Designing an antibody against ribosomal protein bS6

An arginine, offering both a charged tip and a long stem to pack against, stands out in this site on small ribosomal subunit protein bS6 from Candidatus Beckwithbacteria. The binder is an antibody Fv. Every structure and every effect on binding here is a computational judgement, with nothing measured.

Target sequence: MSSYELTLVFREDTKDAQSQAKTLVAGIIKTTKVWGVRDLAYPIMGQKRGNYFHLELELEPNQVAPLDKTIRQNDAILRHLLISQA

Starting design: VH: QVQLQQSGPRLVRPSQTLSLTCAISGDSISSSAYAWSWIRQSPSRGLEWLGRTLYIVAWLNDYAVSVKSRITVNPDTSRNQFTLQLNSVTPEDTALYYCAREQLPDGLYILYLDYWGQGTLVTVSS VL: QSALTQPASVSGSPGQSITISCTGTSSDDVNSDELSWYQQHPDKAPKVLLYEVSKRPSGVSSRFSGSKSGNTASLTISGLQAEDQADYHCSSLTSKKEQVFGGGTKLTVL

Folding the sequences together gives this model.
């Protein structure tokens, strides 16, 4: 397994967003940080605010692409960033 | 090294918009390691943080409550600069204005201001 | 009015140690653990001395140290030098991510 950082920006009105964030991950979640609802400088998909979560993960190489695909298909997620930790 | 160079008018009439620009060299405005802020200083109020822009997956703004209804801070990625717009100014907005970089060691955790522009004294007067 | 209270002035002689206080209000919007100190010479921008109460950025002299007791943070300058004559500002981060500054302290080196 390798270490990754995942930042998720949910729609402000997402029910149980933290629980949804944890459910998306097939690997090991080392930490979950709730960065809170933040004001977006420019609206995204009509949303003026986004609910930020930051996760430290351990994933096998074959889990990375499926995770990214699952996130992109989730209508509650406005933006995401998944990057490896060296 | 990193330098912040300020520009903009030094005299603004009451009720108009104060506009300043901060150009960044030696760093990218889009770096998620930093936020980009405006601070002003006056004898009556001392140092006063006004607001910031930052990029963490998306562009974000935070504004001081005292100016939130009048302020806009905009990034310009193509020119690697950011602007302050403060609407409906009064003589109480007369101050020395600084732009600065804020350290962001873990995304949204904000620490301190490490690089500052040279300062621009803006007078609001008829 | 600033949420952070500093004395207006302090003075000391070369070689002495002096302490500058910064006291926060008892408010959920002010977090003294995220407190920084800045030095400002005349006609210059502020320069960070300490962050998170007591941590020094690279290049800041160990003569500058910080501590906290209750809702009061302290900056201590040991081995006072003429170049330390400046204004000193504390700053804290609110729960809404606003930087707030103390009123500043003028240090005179006698």
């Amino acid at each position: 397994m390798s270490s990754y950082e995942l930042t998720l920006v949910f729609r402000e009105d997402t029910k149980d967003a933290q629980s949804q964030a944890k459910t998306l991950v097939a690997g090991i979640i080392k930490t979950t940080k709730v960065w809170g609802v933040r004001d977006l400088a420019y609206p995204i998909m009509g949303q003026k605010r986004g609910n930020y979560f930051h996760l430290e993960l351990e994933l096998e190489p074959n889990q990375v692409a499926p995770l990214d695909k699952t996130i992109r298909q989730n209508d509650a997620i406005l933006r995401h960033l998944l990057i490896s930790q060296a | 090294q990193v330098q912040l160079q300020q520009s903009g008018p030094r005299l603004v009439r009451p009720s108009q918009t104060l506009s300043l620009t901060c150009a960044i060299s030696g760093d990218s405005i889009s770096s998620s390691a930093y936020a980009w802020s405006w601070i002003r200083q006056s004898p009556s109020r001392g140092l006063e943080w006004l607001g910031r822009t930052l990029y963490i997956v998306a562009w974000l703004n935070d504004y001081a409550v005292s100016v939130k209804s009048r302020i806009t801070v905009n990034p310009d990625t193509s020119r690697n600069q950011f602007t302050l717009q403060l609407n409906s100014v009064t003589p109480e907005d007369t101050a020395l204005y600084y732009c600065a970089r804020e350290q962001l060691p873990d995304g949204l955790y904000i620490l301190y201001l490490d690089y500052w522009g040279q300062g621009t004294l803006v007078t609001v007067s008829s | 009015q600033s949420a952070l209270t500093q004395p207006a002035s302090v003075s000391g002689s070369p070689g002495q140690s002096i302490t500058i206080s910064c006291t926060g209000t008892s408010s959920d919007d002010v977090n003294s653990d995220e407190l920084s100190w800045y030095q400002q010479h005349p006609d210059k921008a502020p320069k960070v001395l300490l962050y998170e109460v007591s941590k020094r950025p690279s290049g800041v002299s160990s003569r500058f140290s910080g501590s906290k007791s209750g809702n009061t943070a302290s900056l201590t300058i040991s081995g006072l030098q003429a170049e330390d004559q400046a204004d000193y500002h504390c700053s804290s981060l609110t729960s809404k991510k606003e930087q707030v500054f103390g009123g500043g302290t003028k240090l005179t080196v006698l």

Numbering is sequential along each chain, not by an antibody scheme. At the start, heavy-chain CDR-H2 makes most of the contacts, and heavy-chain D62 forms a salt bridge with that arginine, target R38. Each candidate is made from and compared with the parent, the best design so far.

1. Heavy-chain V57 nestles against target T7, V9, R79, H80 and L81, while heavy-chain L108, in CDR-H3, meets target W35 and R38. Do V57M and L108Y tend to improve or spoil binding? Prediction: They tend to spoil it. Methionine loses target V9 and R79, and tyrosine loses R38, suggesting that larger side chains fit less well.

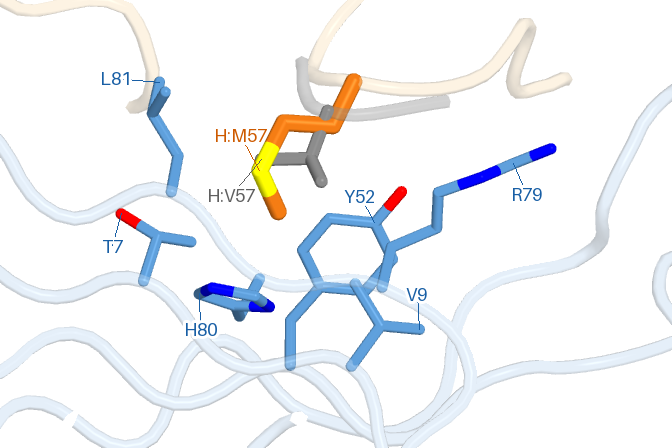
Heavy-chain V57M, with the old side chain gray, the new one orange, and target residues including V9, R79 and H80 blue. These views use one predicted model apiece and draw its polar contacts as dashes; the discussion ignores those that don't recur across predictions.

2. Heavy-chain I56 rests on target Y52 and hydrogen-bonds to it through the backbone; heavy-chain D106 forms a salt bridge with target K33. Are I56T and D106G affinity-enhancing, affinity-reducing or neutral? Prediction: Strongly affinity-reducing. No reliable pose emerges. Giving up both nonpolar surface and a charge pair may be responsible.

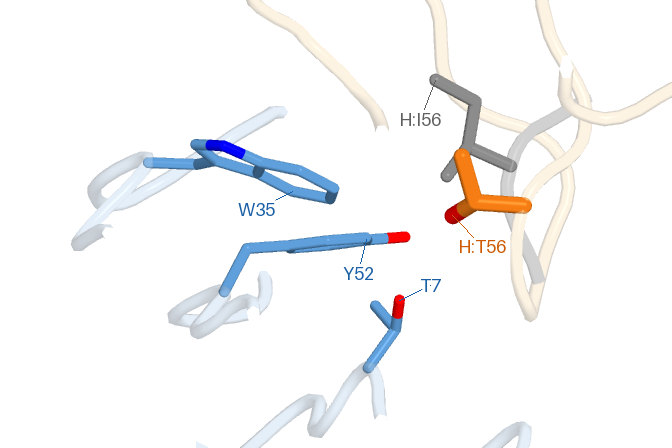
Heavy-chain I56T beside target T7, W35 and Y52.

3. Heavy-chain W59 pairs backbones with target A41 and leans on Y42; heavy-chain L104 and Y109 have no lasting target contact. Do W59F, L104S and Y109D leave the target bound more firmly? Prediction: Yes, more firmly, and this becomes the parent. Phenylalanine keeps the backbone bond but leaves target Y42, and the other two positions remain uninvolved. Heavy-chain P75 now meets target A41, while the heavy-chain D106 salt bridge disappears. These contacts do not readily explain the gain.

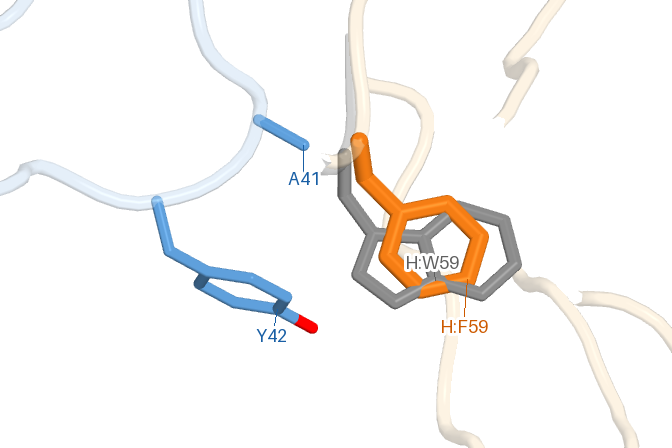
Heavy-chain W59F beside target A41 and Y42.

4. Heavy-chain A58 grazes target L40, I44 and Y52; heavy-chain N61 pairs backbones with target D39 and touches A41. Would A58V with N61S help or hinder binding? Prediction: They hinder it. Valine reaches target I44 and R79, while serine keeps the backbone bond but loses A41. That loss, or crowding by valine, may outweigh the added packing.

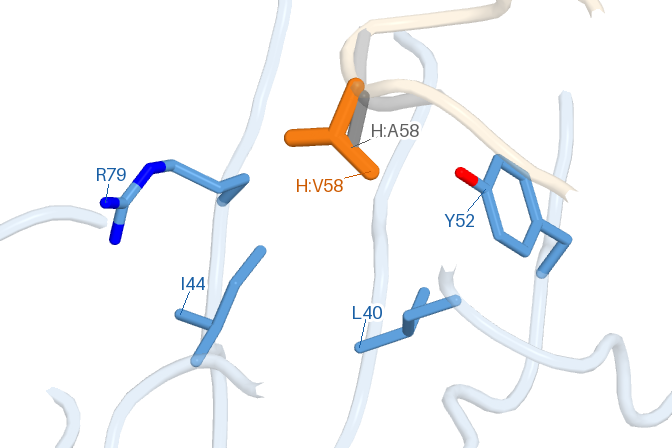
Heavy-chain A58V among target L40, I44, Y52 and R79.

5. Heavy-chain F59 and N61 hydrogen-bond to the backbone of target A41 and D39, respectively. How would you categorise F59R with N61Y? Prediction: Strongly affinity-reducing. The antibody cannot be placed with confidence. Although those bonds use backbone atoms, the new side chains may disturb the shape that aligns them.

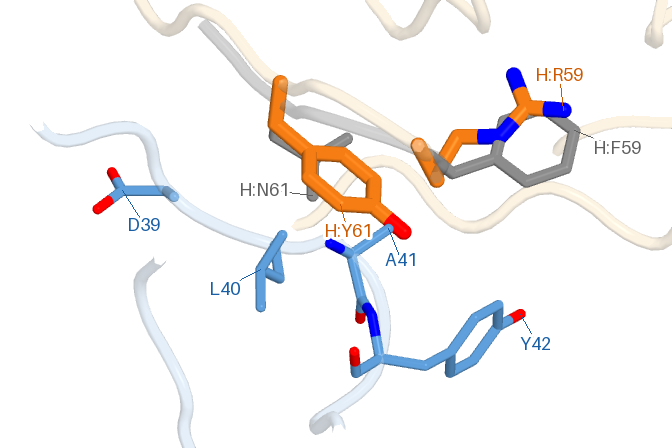
Heavy-chain F59R and N61Y, overlaid on the parent's pose near target D39 and A41.

6. Heavy-chain A58 lightly brushes target L40, I44 and Y52, next to the bond between heavy-chain F59 and target A41. Is the target held more firmly with A58G and F59R? Prediction: No, far less firmly. The pose is unresolved. Arginine is a suspect, being shared with the previous candidate, though glycine could also loosen the loop.

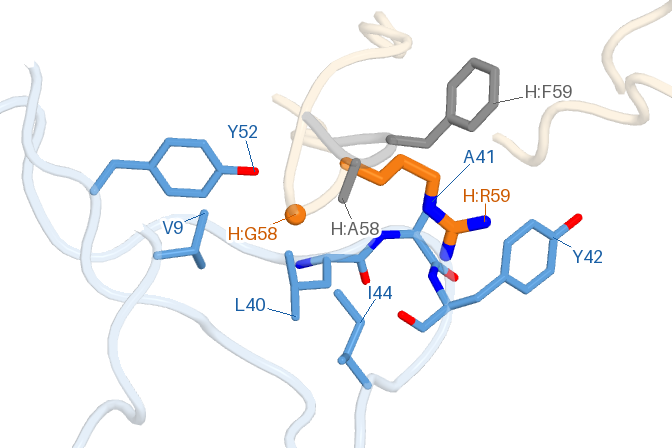
Heavy-chain A58G and F59R, overlaid on the parent's pose near target A41, Y42 and I44.

7. Heavy-chain I56 lies against target W35 and Y52, and heavy-chain L60 against target R38, L40 and Y52. Do I56L and L60M improve or spoil binding? Prediction: They spoil it badly. The new leucine keeps target W35 but loses both packing and the backbone bond with Y52, while methionine loses L40. Shape appears to matter here beyond simple hydrophobicity.

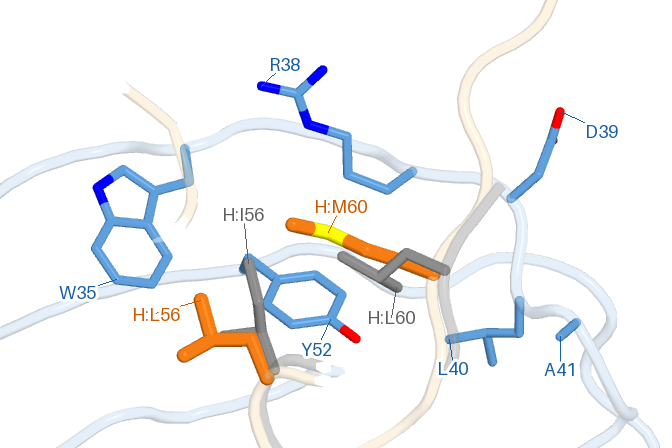
Heavy-chain I56L and L60M beside target W35, R38, L40 and Y52.

8. Heavy-chain I56 spans target W35 and Y52, while heavy-chain A58 only skims target L40, I44 and Y52. Do I56H and A58L enhance affinity, reduce it or neither? Prediction: They reduce it greatly. The pose shifts, with histidine scarcely reaching target T7 and W35 and leucine settling on R79. A polar ring and extra bulk may together displace the loop.

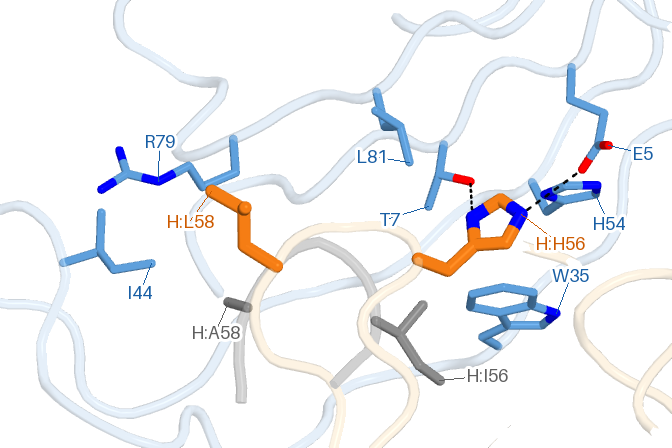
Heavy-chain I56H and A58L near target T7, W35 and R79.

9. Heavy-chain T53 and L54 make glancing contact with target A41 and R38, respectively, and heavy-chain V57 occupies the patch around target H80. Do T53K, L54D and V57I give a firmer hold? Prediction: No, a much weaker one. No dependable pose is found. New charges at the interface's edge might unsettle CDR-H2, but their effect cannot be separated from isoleucine's.

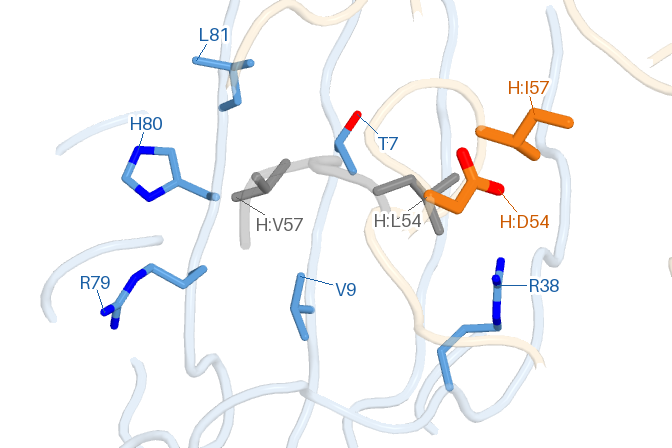
Heavy-chain V57I and L54D, overlaid on the parent's pose near target T7, R38 and H80.

10. Heavy-chain I56 and L60 both touch target Y52, and heavy-chain N61 bonds to target D39. Is binding better or worse with I56W, L60V and N61E? Prediction: Far worse. The complex has no trustworthy arrangement. Enlarging one neighbour of target Y52 while shrinking another may spoil the fit, and glutamate could repel target D39.

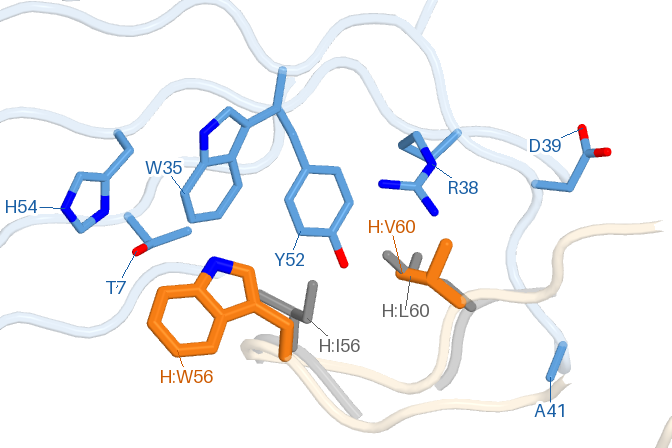
Heavy-chain I56W and L60V, overlaid on the parent's pose near target W35, R38 and Y52.

11. Heavy-chain I56 contacts target W35 and Y52; heavy-chain L60 covers target R38, L40 and Y52. Are I56F and L60E enhancing, reducing or neutral for affinity? Prediction: Strongly reducing. The antibody's placement is uncertain. Glutamate could in principle pair with target R38, but burying its charge probably costs more than that repays.

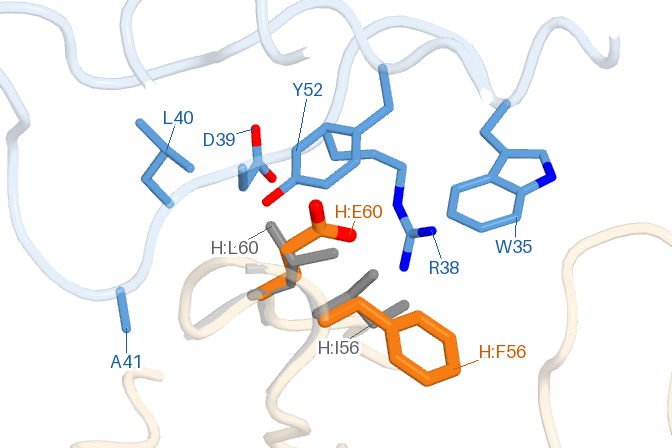
Heavy-chain I56F and L60E, overlaid on the parent's pose near target R38, L40 and Y52.

12. Heavy-chain V57 sits by target V9 and H80, heavy-chain F59 bonds to target A41, and heavy-chain D106 currently lacks a stable partner. Do V57I, F59W and D106G tighten binding? Prediction: No, they loosen it greatly. Isoleucine loses target V9 but gains a backbone bond to R79, tryptophan recovers target Y42, and heavy-chain P75 leaves target A41. The cause is unclear, though extra bulk or a more flexible CDR-H3 could contribute.

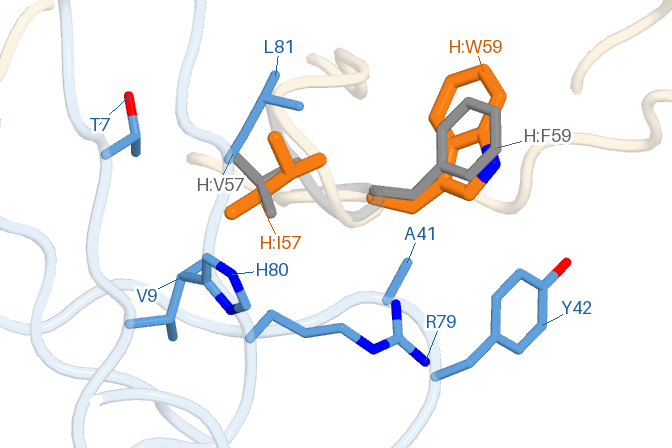
Heavy-chain V57I and F59W near target V9, A41, Y42 and R79.

13. Heavy-chain V57 fills the patch around target H80, heavy-chain A58 just reaches target I44, and heavy-chain L108 touches target W35. Would V57L, A58V and L108Y improve or spoil binding? Prediction: They spoil it severely. The new leucine loses target V9, valine packs against I44 and R79, and tyrosine keeps W35. All three side chains grow, so crowding is plausible.

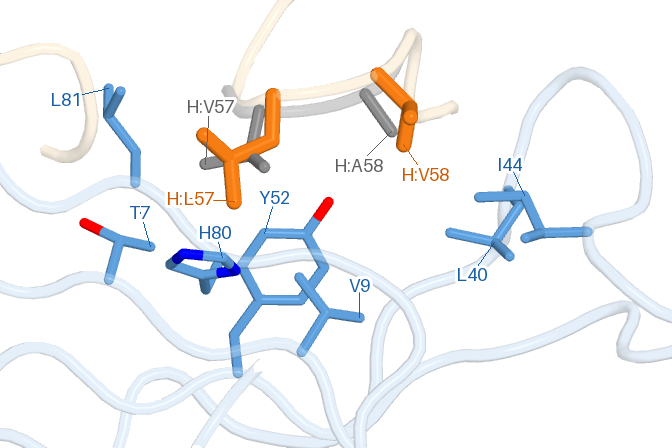
Heavy-chain V57L and A58V near target V9, I44 and H80.

14. Heavy-chain L108 rests on target W35, while light-chain K97, in CDR-L3, has no consistent target contact. How would you categorise L108P with K97Y? Prediction: Affinity-enhancing, and both changes are carried forward. Proline touches target W35 and R38, and tyrosine also packs against R38. Proline may stiffen CDR-H3 while the ring covers the arginine, but neither is tested alone.

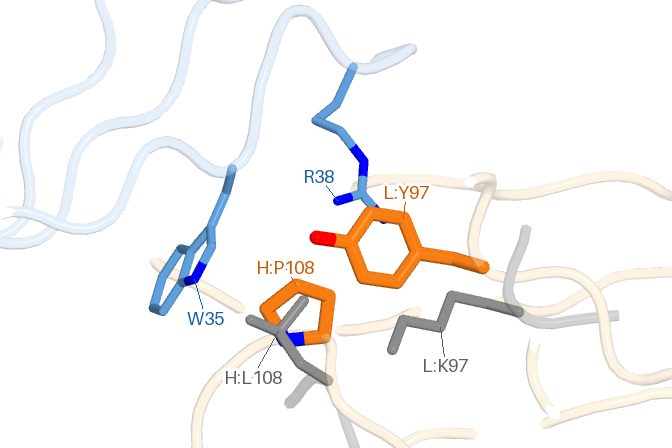
Heavy-chain L108P and light-chain K97Y beside target W35 and R38.

15. Heavy-chain L60 now touches target R38 and Y52, and light-chain Q99 makes no persistent contact. Do L60I and Q99T leave the target bound more firmly? Prediction: Yes, more firmly, making this the parent. Isoleucine keeps the same partners and threonine gains none, so the contacts leave the improvement unexplained. A subtly better fit is possible.

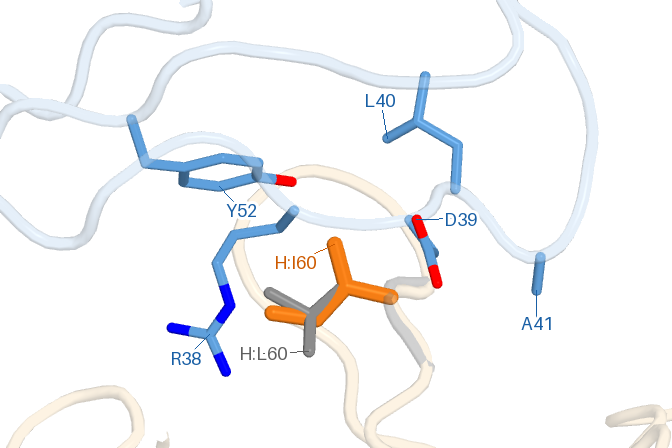
Heavy-chain L60I beside target R38, L40 and Y52.

16. Heavy-chain I56 meets target W35 and Y52, and heavy-chain P108 also lies on target W35. Do I56F and P108V tend to help or harm binding? Prediction: They tend to harm it. Both keep their partners, and phenylalanine adds target T7. Heavy-chain V57 regains target V9, and hydrogen bonds link heavy-chain G107 to target R38 and light-chain Y97 to target W35. However, the bridge from heavy-chain D106 to target K33, present again in the parent, breaks. Losing that or proline's rigidity may outweigh the additions.

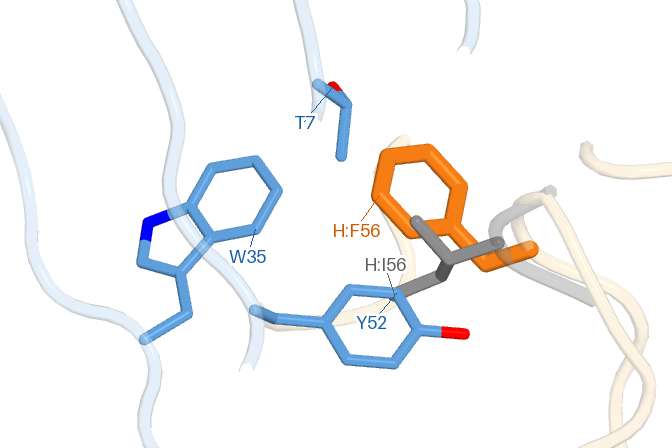
Heavy-chain I56F beside target T7, W35 and Y52.

The best design is candidate 15, carrying heavy-chain W59F, L60I, L104S, L108P and Y109D with light-chain K97Y and Q99T. It is predicted to bind far better than the start, with a confidently modelled interface.

Final design: VH: QVQLQQSGPRLVRPSQTLSLTCAISGDSISSSAYAWSWIRQSPSRGLEWLGRTLYIVAFINDYAVSVKSRITVNPDTSRNQFTLQLNSVTPEDTALYYCAREQSPDGPDILYLDYWGQGTLVTVSS VL: QSALTQPASVSGSPGQSITISCTGTSSDDVNSDELSWYQQHPDKAPKVLLYEVSKRPSGVSSRFSGSKSGNTASLTISGLQAEDQADYHCSSLTSKYETVFGGGTKLTVL

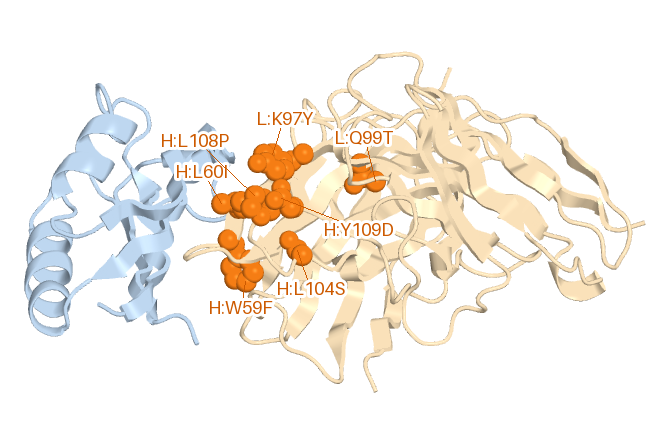
The final complex, with the target pale blue, the binder pale orange and side chains that differ from the start as orange spheres.

What does this target want from a binder? The predictions favor a CDR-H2 with compact nonpolar side chains: heavy-chain I56 against target W35 and Y52, heavy-chain V57 against target T7, R79 and H80, and heavy-chain I60 against target R38 and Y52, with a small alanine at heavy-chain 58. Heavy-chain F59 and N61 supply backbone bonds to target A41 and D39. Around this core, the favored design sets heavy-chain P108 on target W35, aromatic light-chain Y97 on target R38, and acidic heavy-chain D62 and D106 opposite target R38 and K33.

The predictions disfavor combinations that replace heavy-chain I56, enlarge heavy-chain V57 or A58, add charge to CDR-H2, or put glycine in the contact loops. Because the changes always come in groups, these individual preferences are inferences. Extra contacts alone do not reliably improve predicted binding.